Substitutions in a minibinder against a Rheinheimera N-acetyltransferase

The target was an N-acetyltransferase from Rheinheimera: MQVQHQIPQCCFIYQAEGAEARLEYRLFQAQGQPAVDLYHTFVPPEFRGQGIAALLTTAALEWARQQHLQIHASCSYVARQLEVSGKN

The starting minibinder was: FNLQNIIYEYIYTGESDEDFDPEETANLIIDDVTKRLGKKELKEELKKAAKPIAKKAKNAMKKAKGAKKAKKLLAEALFRLLRRRLHLQ

Computed backbone of the complex, before any changes:
């Protein structure tokens, strides 16, 4: 796995061959509960079609669940992914 | 292979909504999908079929600053086109 969690920068990064994809988040309190908002996903043209956005999203959601964070998704990509996955 | 995830990755992961180009994006998706399925011979036919969809999305961007509407329109219509023409689920 080549996803790096850069905690001080609040992002997950995938880097290869001089290009970088990222998923950015911010932590906040929602009614006194710790929460995370996954607010921006960027995949440069060099990485499109390789499943990198899904890889970043999976890593971020897994981390947020392990940290018991309430998950919010204002990023269009992540929101669409949760909509498709969460119809159960 | 998940067609919807591929489409979303191209449409929803750009730097900004204002730089979204529907026809360029549709062509990239078609290039990728036909390559994965080993059906490069269908590429130009699919790009021609997608042009009306891309034009409709481009027109939506001109109206009401509608980049989000244009992205949704392109994603839904392109998914239906490609699923049907490539015999996918």
């Amino acid at each position: 796995m080549q996803v790096q969690h850069q905690i001080p920068q609040c992002c997950f990064i995938y880097q290869a061959e001089g290009a970088e994809a990222r998923l950015e988040y911010r932590l906040f309190q929602a009614q006194g509960q710790p929460a995370v908002d996954l607010y921006h996903t960027f995949v440069p043209p060099e990485f499109r079609g390789q499943g990198i956005a899904a890889l970043l999203t999976t890593a971020a959601l897994e981390w947020a669940r392990q940290q018991h964070l309430q998950i919010h998704a204002s990023c269009s990509y992540v929101a669409r992914q949760l909509e498709v996955s969460g119809k159960n | 292979f998940n067609l919807q995830n591929i489409i979303y990755e191209y449409i929803y992961t750009g730097e900004s909504d204002e730089d979204f180009d529907p026809e360029e994006t549709a062509n990239l998706i078609i290039d990728d999908v036909t390559k994965r399925l080993g059906k490069k011979e269908l590429k130009e036919e699919l790009k021609k079929a997608a042009k009306p969809i891309a034009k409709k999305a481009k027109n939506a961007m001109k109206k009401a600053k509608g980049a989000k509407k244009a992205k949704k329109l392109l994603a839904e219509a392109l998914f239906r086109l490609l699923r049907r023409r490539l015999h996918l689920q």

Every structure and binding outcome described here was predicted by computer, and none was measured.

1. The first mutant, Y12H/T13H, put histidines at neighboring positions in the binder's first helix. The starting design could not be placed reliably on the target, so the partners of Y12 and T13 were unknown. The pair was predicted to be harmful and was dropped. The mutant's placement was also uncertain, leaving no contacts to explain the result.

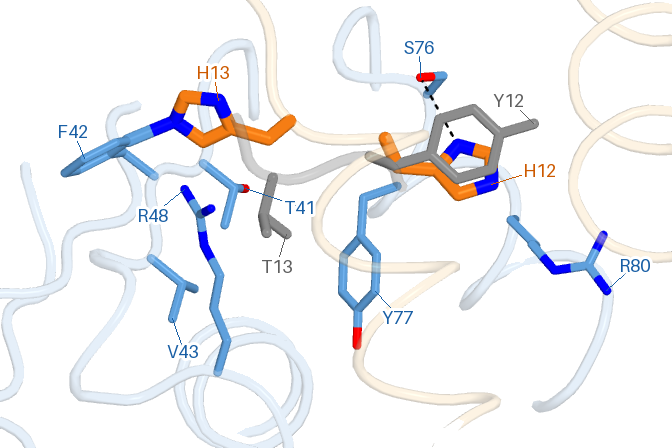
Y12H/T13H near target F42, V43 and Y77, with old side chains in gray, new ones in orange and target residues in blue. Only one of the repeated predictions is pictured each time, with dashes for its possible hydrogen bonds; the text counts only contacts that most of the models share.

2. E9Q/D32S removed a negative charge from each of the binder's first two helices, at positions with no known target partners. This too was predicted to be harmful, and the starting design remained the running best. No dependable binding mode emerged, and the effects of the two substitutions could not be separated.

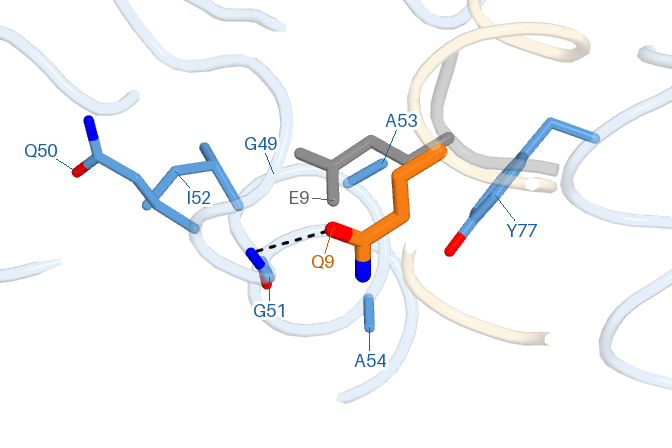
E9Q beside the target stretch from G49 to A54.

3. In E9N/E15Y, binder E9 became a shorter, neutral amide, and E15, in the loop after helix 1, became aromatic. Neither glutamate had contacts that could be assigned. The combination was predicted to be harmful and was set aside. Its position on the target was too uncertain to suggest why.

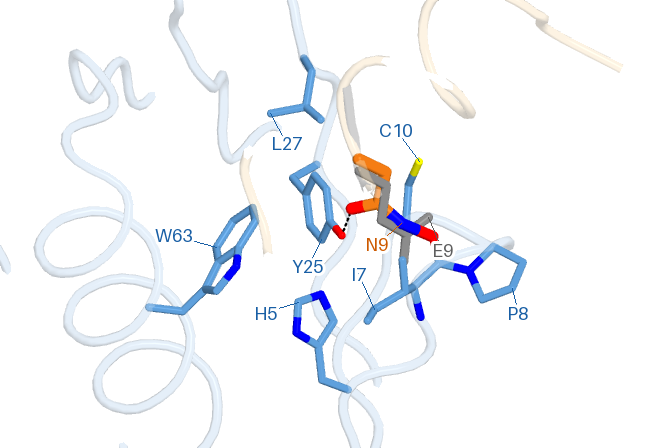
E9N with target H5, I7, Y25 and W63, the old binder superimposed on the new pose.

4. E9G removed the side chain of binder E9, whose partners were still unknown. It was predicted to be harmful and was not kept. Again the complex was unresolved. Glycine tends to destabilize helices, but the loss of the glutamate itself may also have mattered.

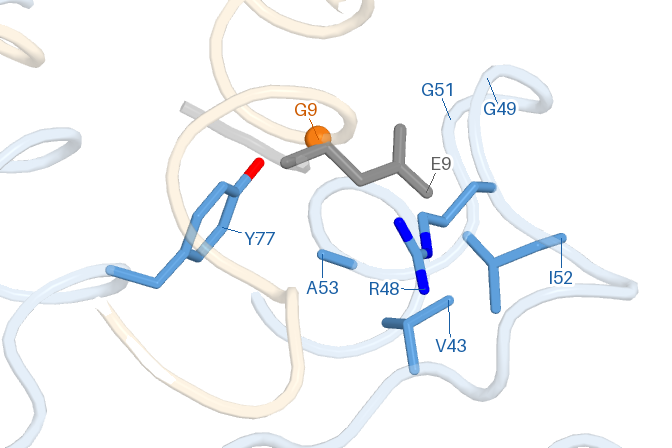
E9G among target V43, R48, G51 and A53.

5. E15R reversed the charge at binder position 15, which likewise had no established contacts. The reversal was predicted to be harmful, so the starting design stood. With neither version reliably docked, there was no structural explanation.

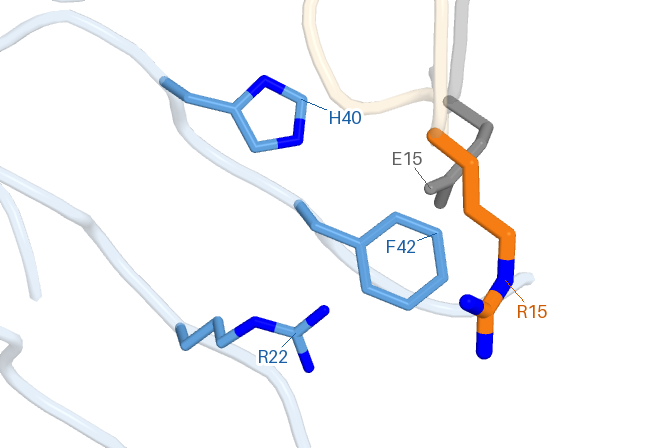
E15R near target R22, H40 and F42.

6. D32N exchanged an aspartate in binder helix 2, its partners unknown, for an amide of nearly the same shape. This was predicted to be helpful, and the mutant became the running best. The binder now had a credible placement, with N32 just brushing target R48 and G49. Removing the charge may have made it easier to lie against this target loop, since a carboxylate is costly to strip of water and is repelled by backbone carbonyls.

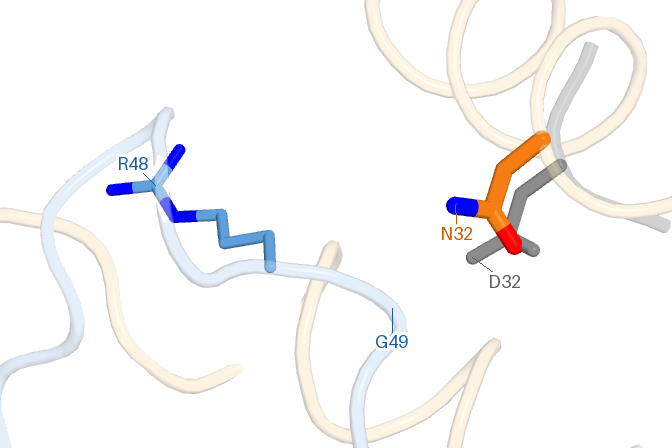
D32N next to target R48 and G49.

7. N5H altered a residue in binder helix 1 that hydrogen-bonded to target Q81. The substitution was predicted to be harmless, with about no change, and was not carried forward. H5 preserved the bond and also rested against target A54. Either polar side chain apparently served Q81, and the added contact brought no clear benefit.

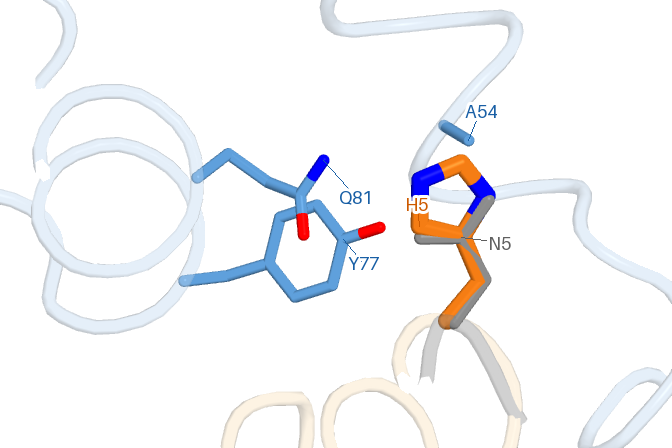
N5H with target A54, Y77 and Q81.

8. E9Y introduced an aromatic ring at binder position 9. In the running best, E9 nestled against target V43, R48, G51 and A53 and hydrogen-bonded to the backbone from G49 through A53. Tyrosine was predicted to be severely harmful and was rejected. The binder no longer had a reliable placement. The glutamate probably suited a cradle of backbone NH groups where the target loop entered a helix, a common kind of anion site that a bulky, neutral ring could not satisfy.

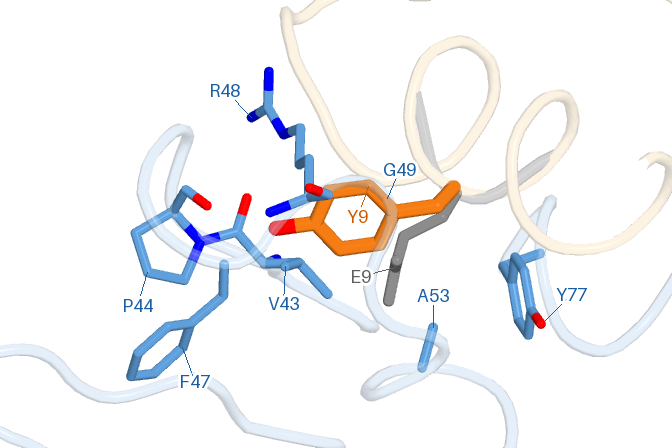
E9Y overlaid on the earlier design's pose, among target V43, F47, R48 and A53.

9. G14P replaced the glycine just after binder helix 1, which only grazed target H40, T41, F42 and R48. Proline was predicted to be helpful and joined D32N in the running best. P14 made firmer contact with target R48. Its ring offered a nonpolar surface to the arginine and may also have stiffened the binder loop in a useful shape.

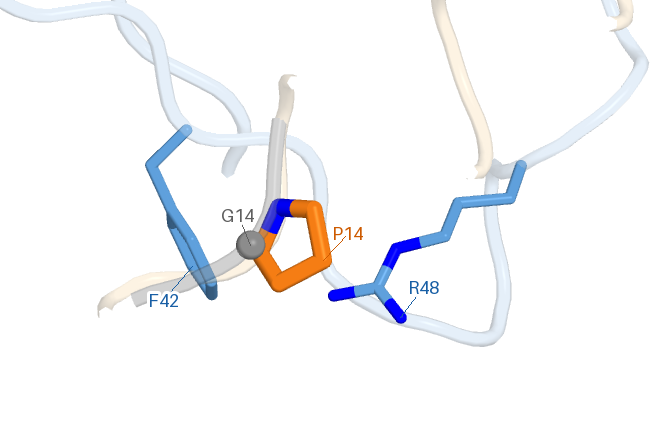
G14P beside target F42 and R48.

10. E15R was tried again, now in a design where binder E15 formed a salt bridge with target R22 and lay against F42. It was predicted to be harmful and was discarded. R15 kept the F42 contact and made a backbone hydrogen bond to target H40, but the salt bridge disappeared. Binder T13 gained a hydrogen bond to target R48, while binder Y8, E9 and T13 lost their packing against target Q81, V43 and F42, respectively. In this background the losses seemingly outweighed the gains.

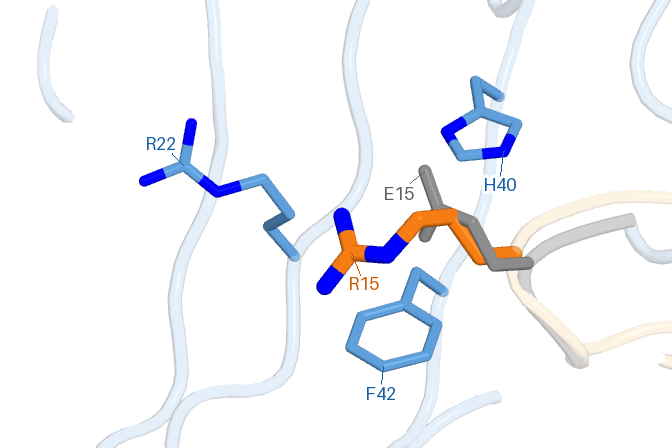
E15R alongside target R22, H40 and F42.

11. Y8D/E24K changed two binder helices at once. Y8 in helix 1 lay across target Y77, R80, Q81 and V84, whereas E24 in helix 2 had no consistent target contact. Predicted to be helpful, the pair entered the running best. D8 still touched target Y77 and R80 and formed a salt bridge with R80, while K24 also lacked a steady partner. Further salt bridges appeared from binder K72 to target E83 and from binder E76 to target R80. Better charge matching along this target helix was a plausible cause, although neither substitution was tested alone.

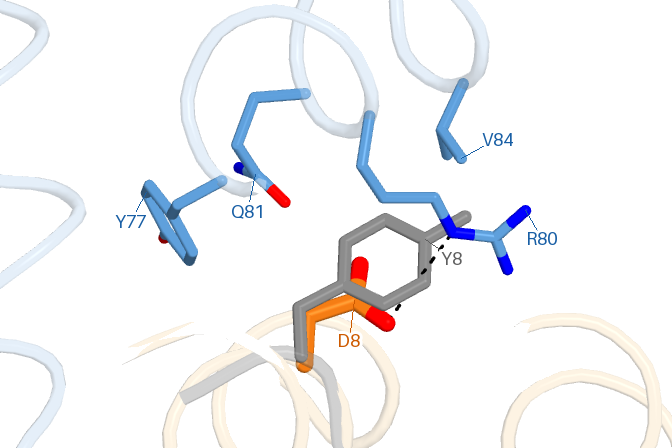
Y8D facing target Y77, R80, Q81 and V84.

12. Q4N/E76Y shortened binder Q4, which leaned on target V84, and replaced E76 in binder helix 4, a salt-bridge partner of target R80. The mutant was predicted to be harmful and went no further. N4 still reached V84, but Y76 only skimmed R80. Loss of the charge pair was a likely contributor, though a cost from Q4N could not be excluded.

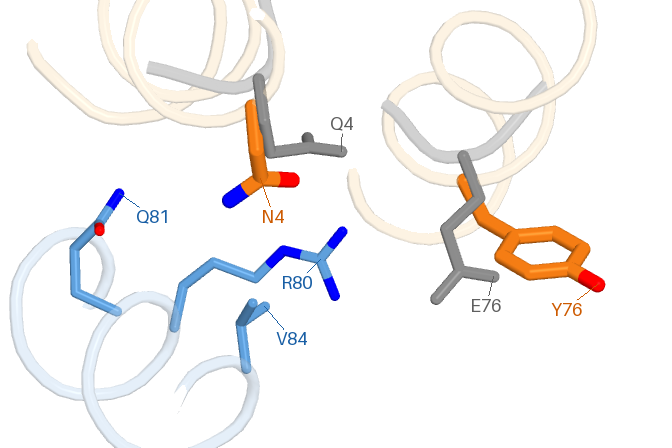
Q4N/E76Y with target R80, Q81 and V84.

13. D8T/R36Q neutralized two binder residues. D8 had touched target Y77 and paired with R80, and R36 in helix 2 had hydrogen-bonded to the backbone of target G49. Together the substitutions were predicted to be harmful, and neither was kept. Q36 retained the backbone bond, and T8 contacted target Y77, R80 and Q81, with a hydrogen bond to Q81. That bond may have been a poor trade for the salt bridge, but removing the charge at position 36 could also have counted.

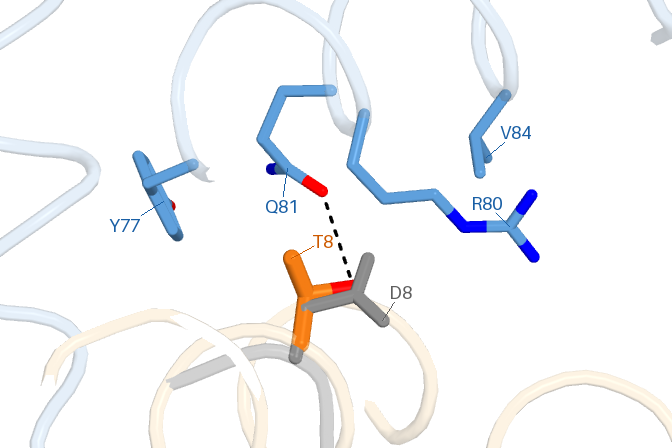
D8T near target Y77, R80 and Q81.

14. E15R/E76D combined the loop charge reversal with a shorter acid in helix 4. Binder E15 had a salt bridge to target R22, a hydrogen bond to H40 and contact with F42, while binder E76 paired with target R80. This combination was predicted to be helpful, and both substitutions were carried forward. R15 retained only the F42 contact, and D76 kept its salt bridge. Binder Y12 gained a backbone hydrogen bond to target S76, while binder K72 came near the like-charged target R80. These contacts did not readily explain the gain. E15R alone had been unfavorable twice, but in different backgrounds, so the credit could not simply go to E76D.

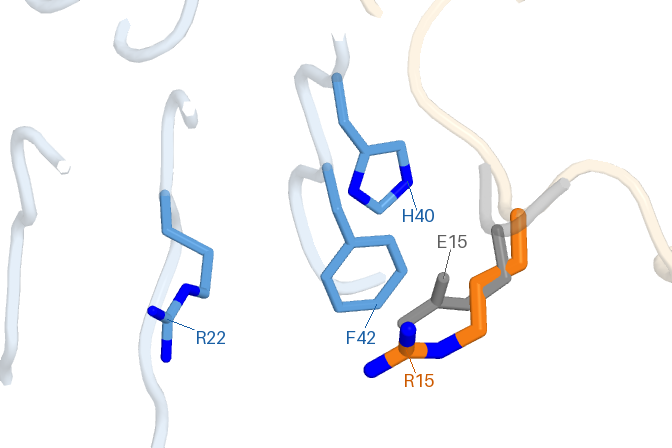
E15R shown with target R22, H40 and F42.

15. E9W placed the largest aromatic side chain where binder E9 fitted against target V43, R48, G51 and A53 and bonded to the G49 to A53 backbone. The predicted effect was very harmful, and the running best was unchanged. No trustworthy arrangement of the complex remained. Like tyrosine, tryptophan was probably too bulky and could not stand in for the carboxylate as a hydrogen-bond acceptor.

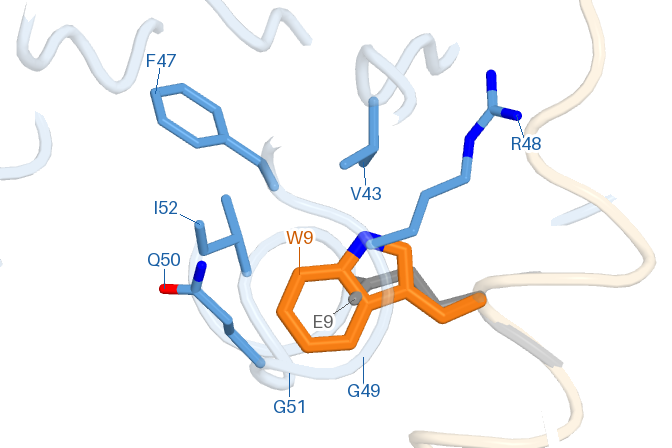
E9W superimposed on the earlier design's pose, with target V43 and F47 to I52.

16. E9F/T13W changed the same backbone-bound glutamate along with binder T13, a helical turn away. T13 touched target F42, V43 and Y77 and shared a main-chain hydrogen bond with V43. The double substitution was predicted to be strongly harmful and was rejected. The binder could no longer be positioned with confidence. Given the other aromatic mutants at position 9, E9F might have been enough to cause this, so little could be learned about T13W.

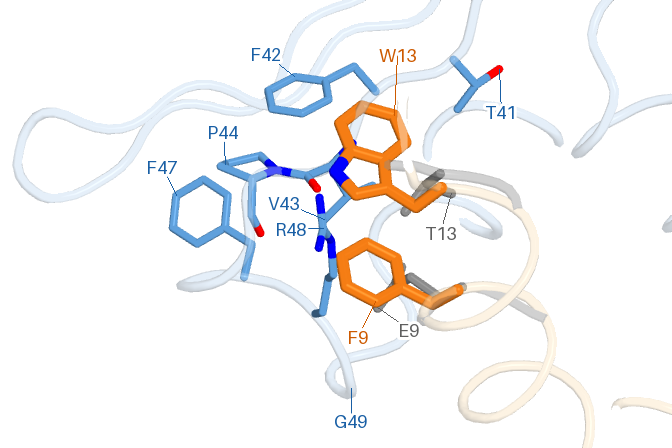
E9F/T13W laid over the earlier design's pose, near target F42, V43, F47 and R48.

17. N32H enlarged binder N32, which by now sat against target G49. Histidine was predicted to be harmful, so asparagine stayed. H32 kept that contact and added a hydrogen bond to the G49 backbone. Elsewhere, binder D8 gained a hydrogen bond to target Q81 as binder N5 lost its own, and binder I6 lost its packing against target Q50. The ring may have nudged helix 1 out of position, offsetting its local gain.

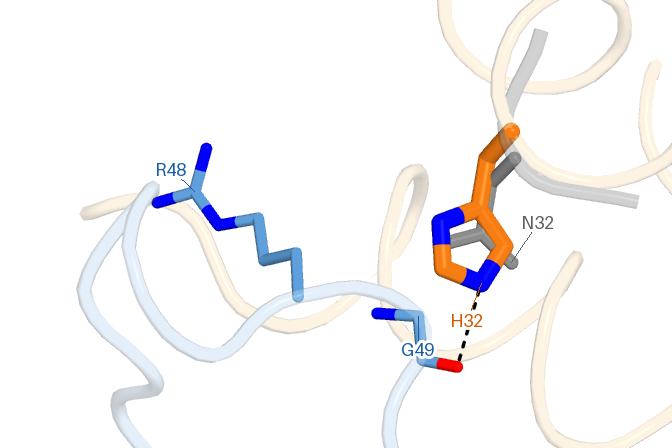
N32H beside target R48 and G49.

18. Y10Q removed a ring in binder helix 1 that lay against target R48 and G49 and hydrogen-bonded to the R48 backbone. It was predicted to be highly harmful and was dropped. Q10 still touched R48, but the hydrogen bond and G49 contact were gone, as was the packing of binder I6 against target Q50. A slim, flexible side chain probably could not cover this loop as the ring had.

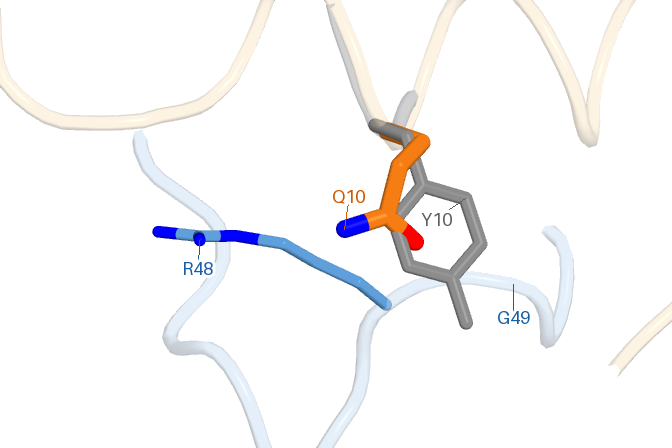
Y10Q next to target R48 and G49.

19. Y10W exchanged the same tyrosine, with its backbone bond to target R48 and its contacts with R48 and G49, for a larger aromatic residue. Tryptophan was predicted to be harmless but no real improvement, so Y10 stayed. W10 covered both target residues without the hydrogen bond. Taken with Y10Q, this suggested that a broad, flat surface mattered more here than the hydroxyl.

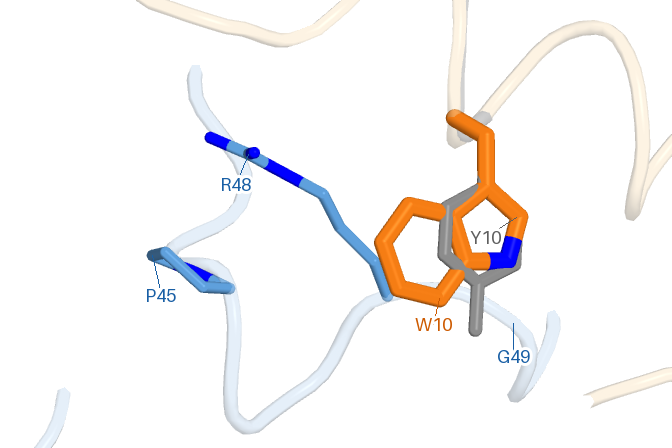
Y10W with target P45, R48 and G49.

The overall best design was mutant 14, which carried Y8D/G14P/E15R/E24K/D32N/E76D relative to the start. It was predicted to be far better than the starting design, and its interface was modelled with confidence.

Its sequence was: FNLQNIIDEYIYTPRSDEDFDPEKTANLIIDNVTKRLGKKELKEELKKAAKPIAKKAKNAMKKAKGAKKAKKLLADALFRLLRRRLHLQ

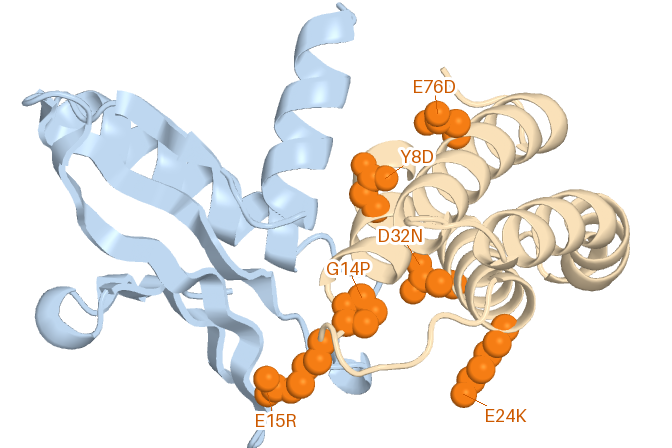
The whole final complex, with the target in pale blue, the binder in pale orange and side chains that differ from the start as orange spheres.

The predictions favored a binder whose first helix held the target segment from R48 to A53. This called for glutamate at binder position 9, to bond with the backbone, and a ring such as tyrosine or tryptophan at position 10, to cover target R48 and G49. Proline was preferred at binder position 14 and the small, neutral asparagine at 32, while position 5 accepted asparagine or histidine opposite target Q81. Binder Y12 and T13 extended the interface toward target Y77 and V43, although neither was varied alone. The favored designs also set acids at binder positions 8 and 76 against target R80, a preference inferred only from paired substitutions.

The clearest things to avoid were an aromatic residue at binder position 9 and loss of the ring at position 10. The predictions also disfavored aspartate or histidine at 32 and mutants that gave up a salt bridge to target R80. Arginine at binder position 15 was favored only alongside E76D in one background, and was disfavored whenever it was introduced alone.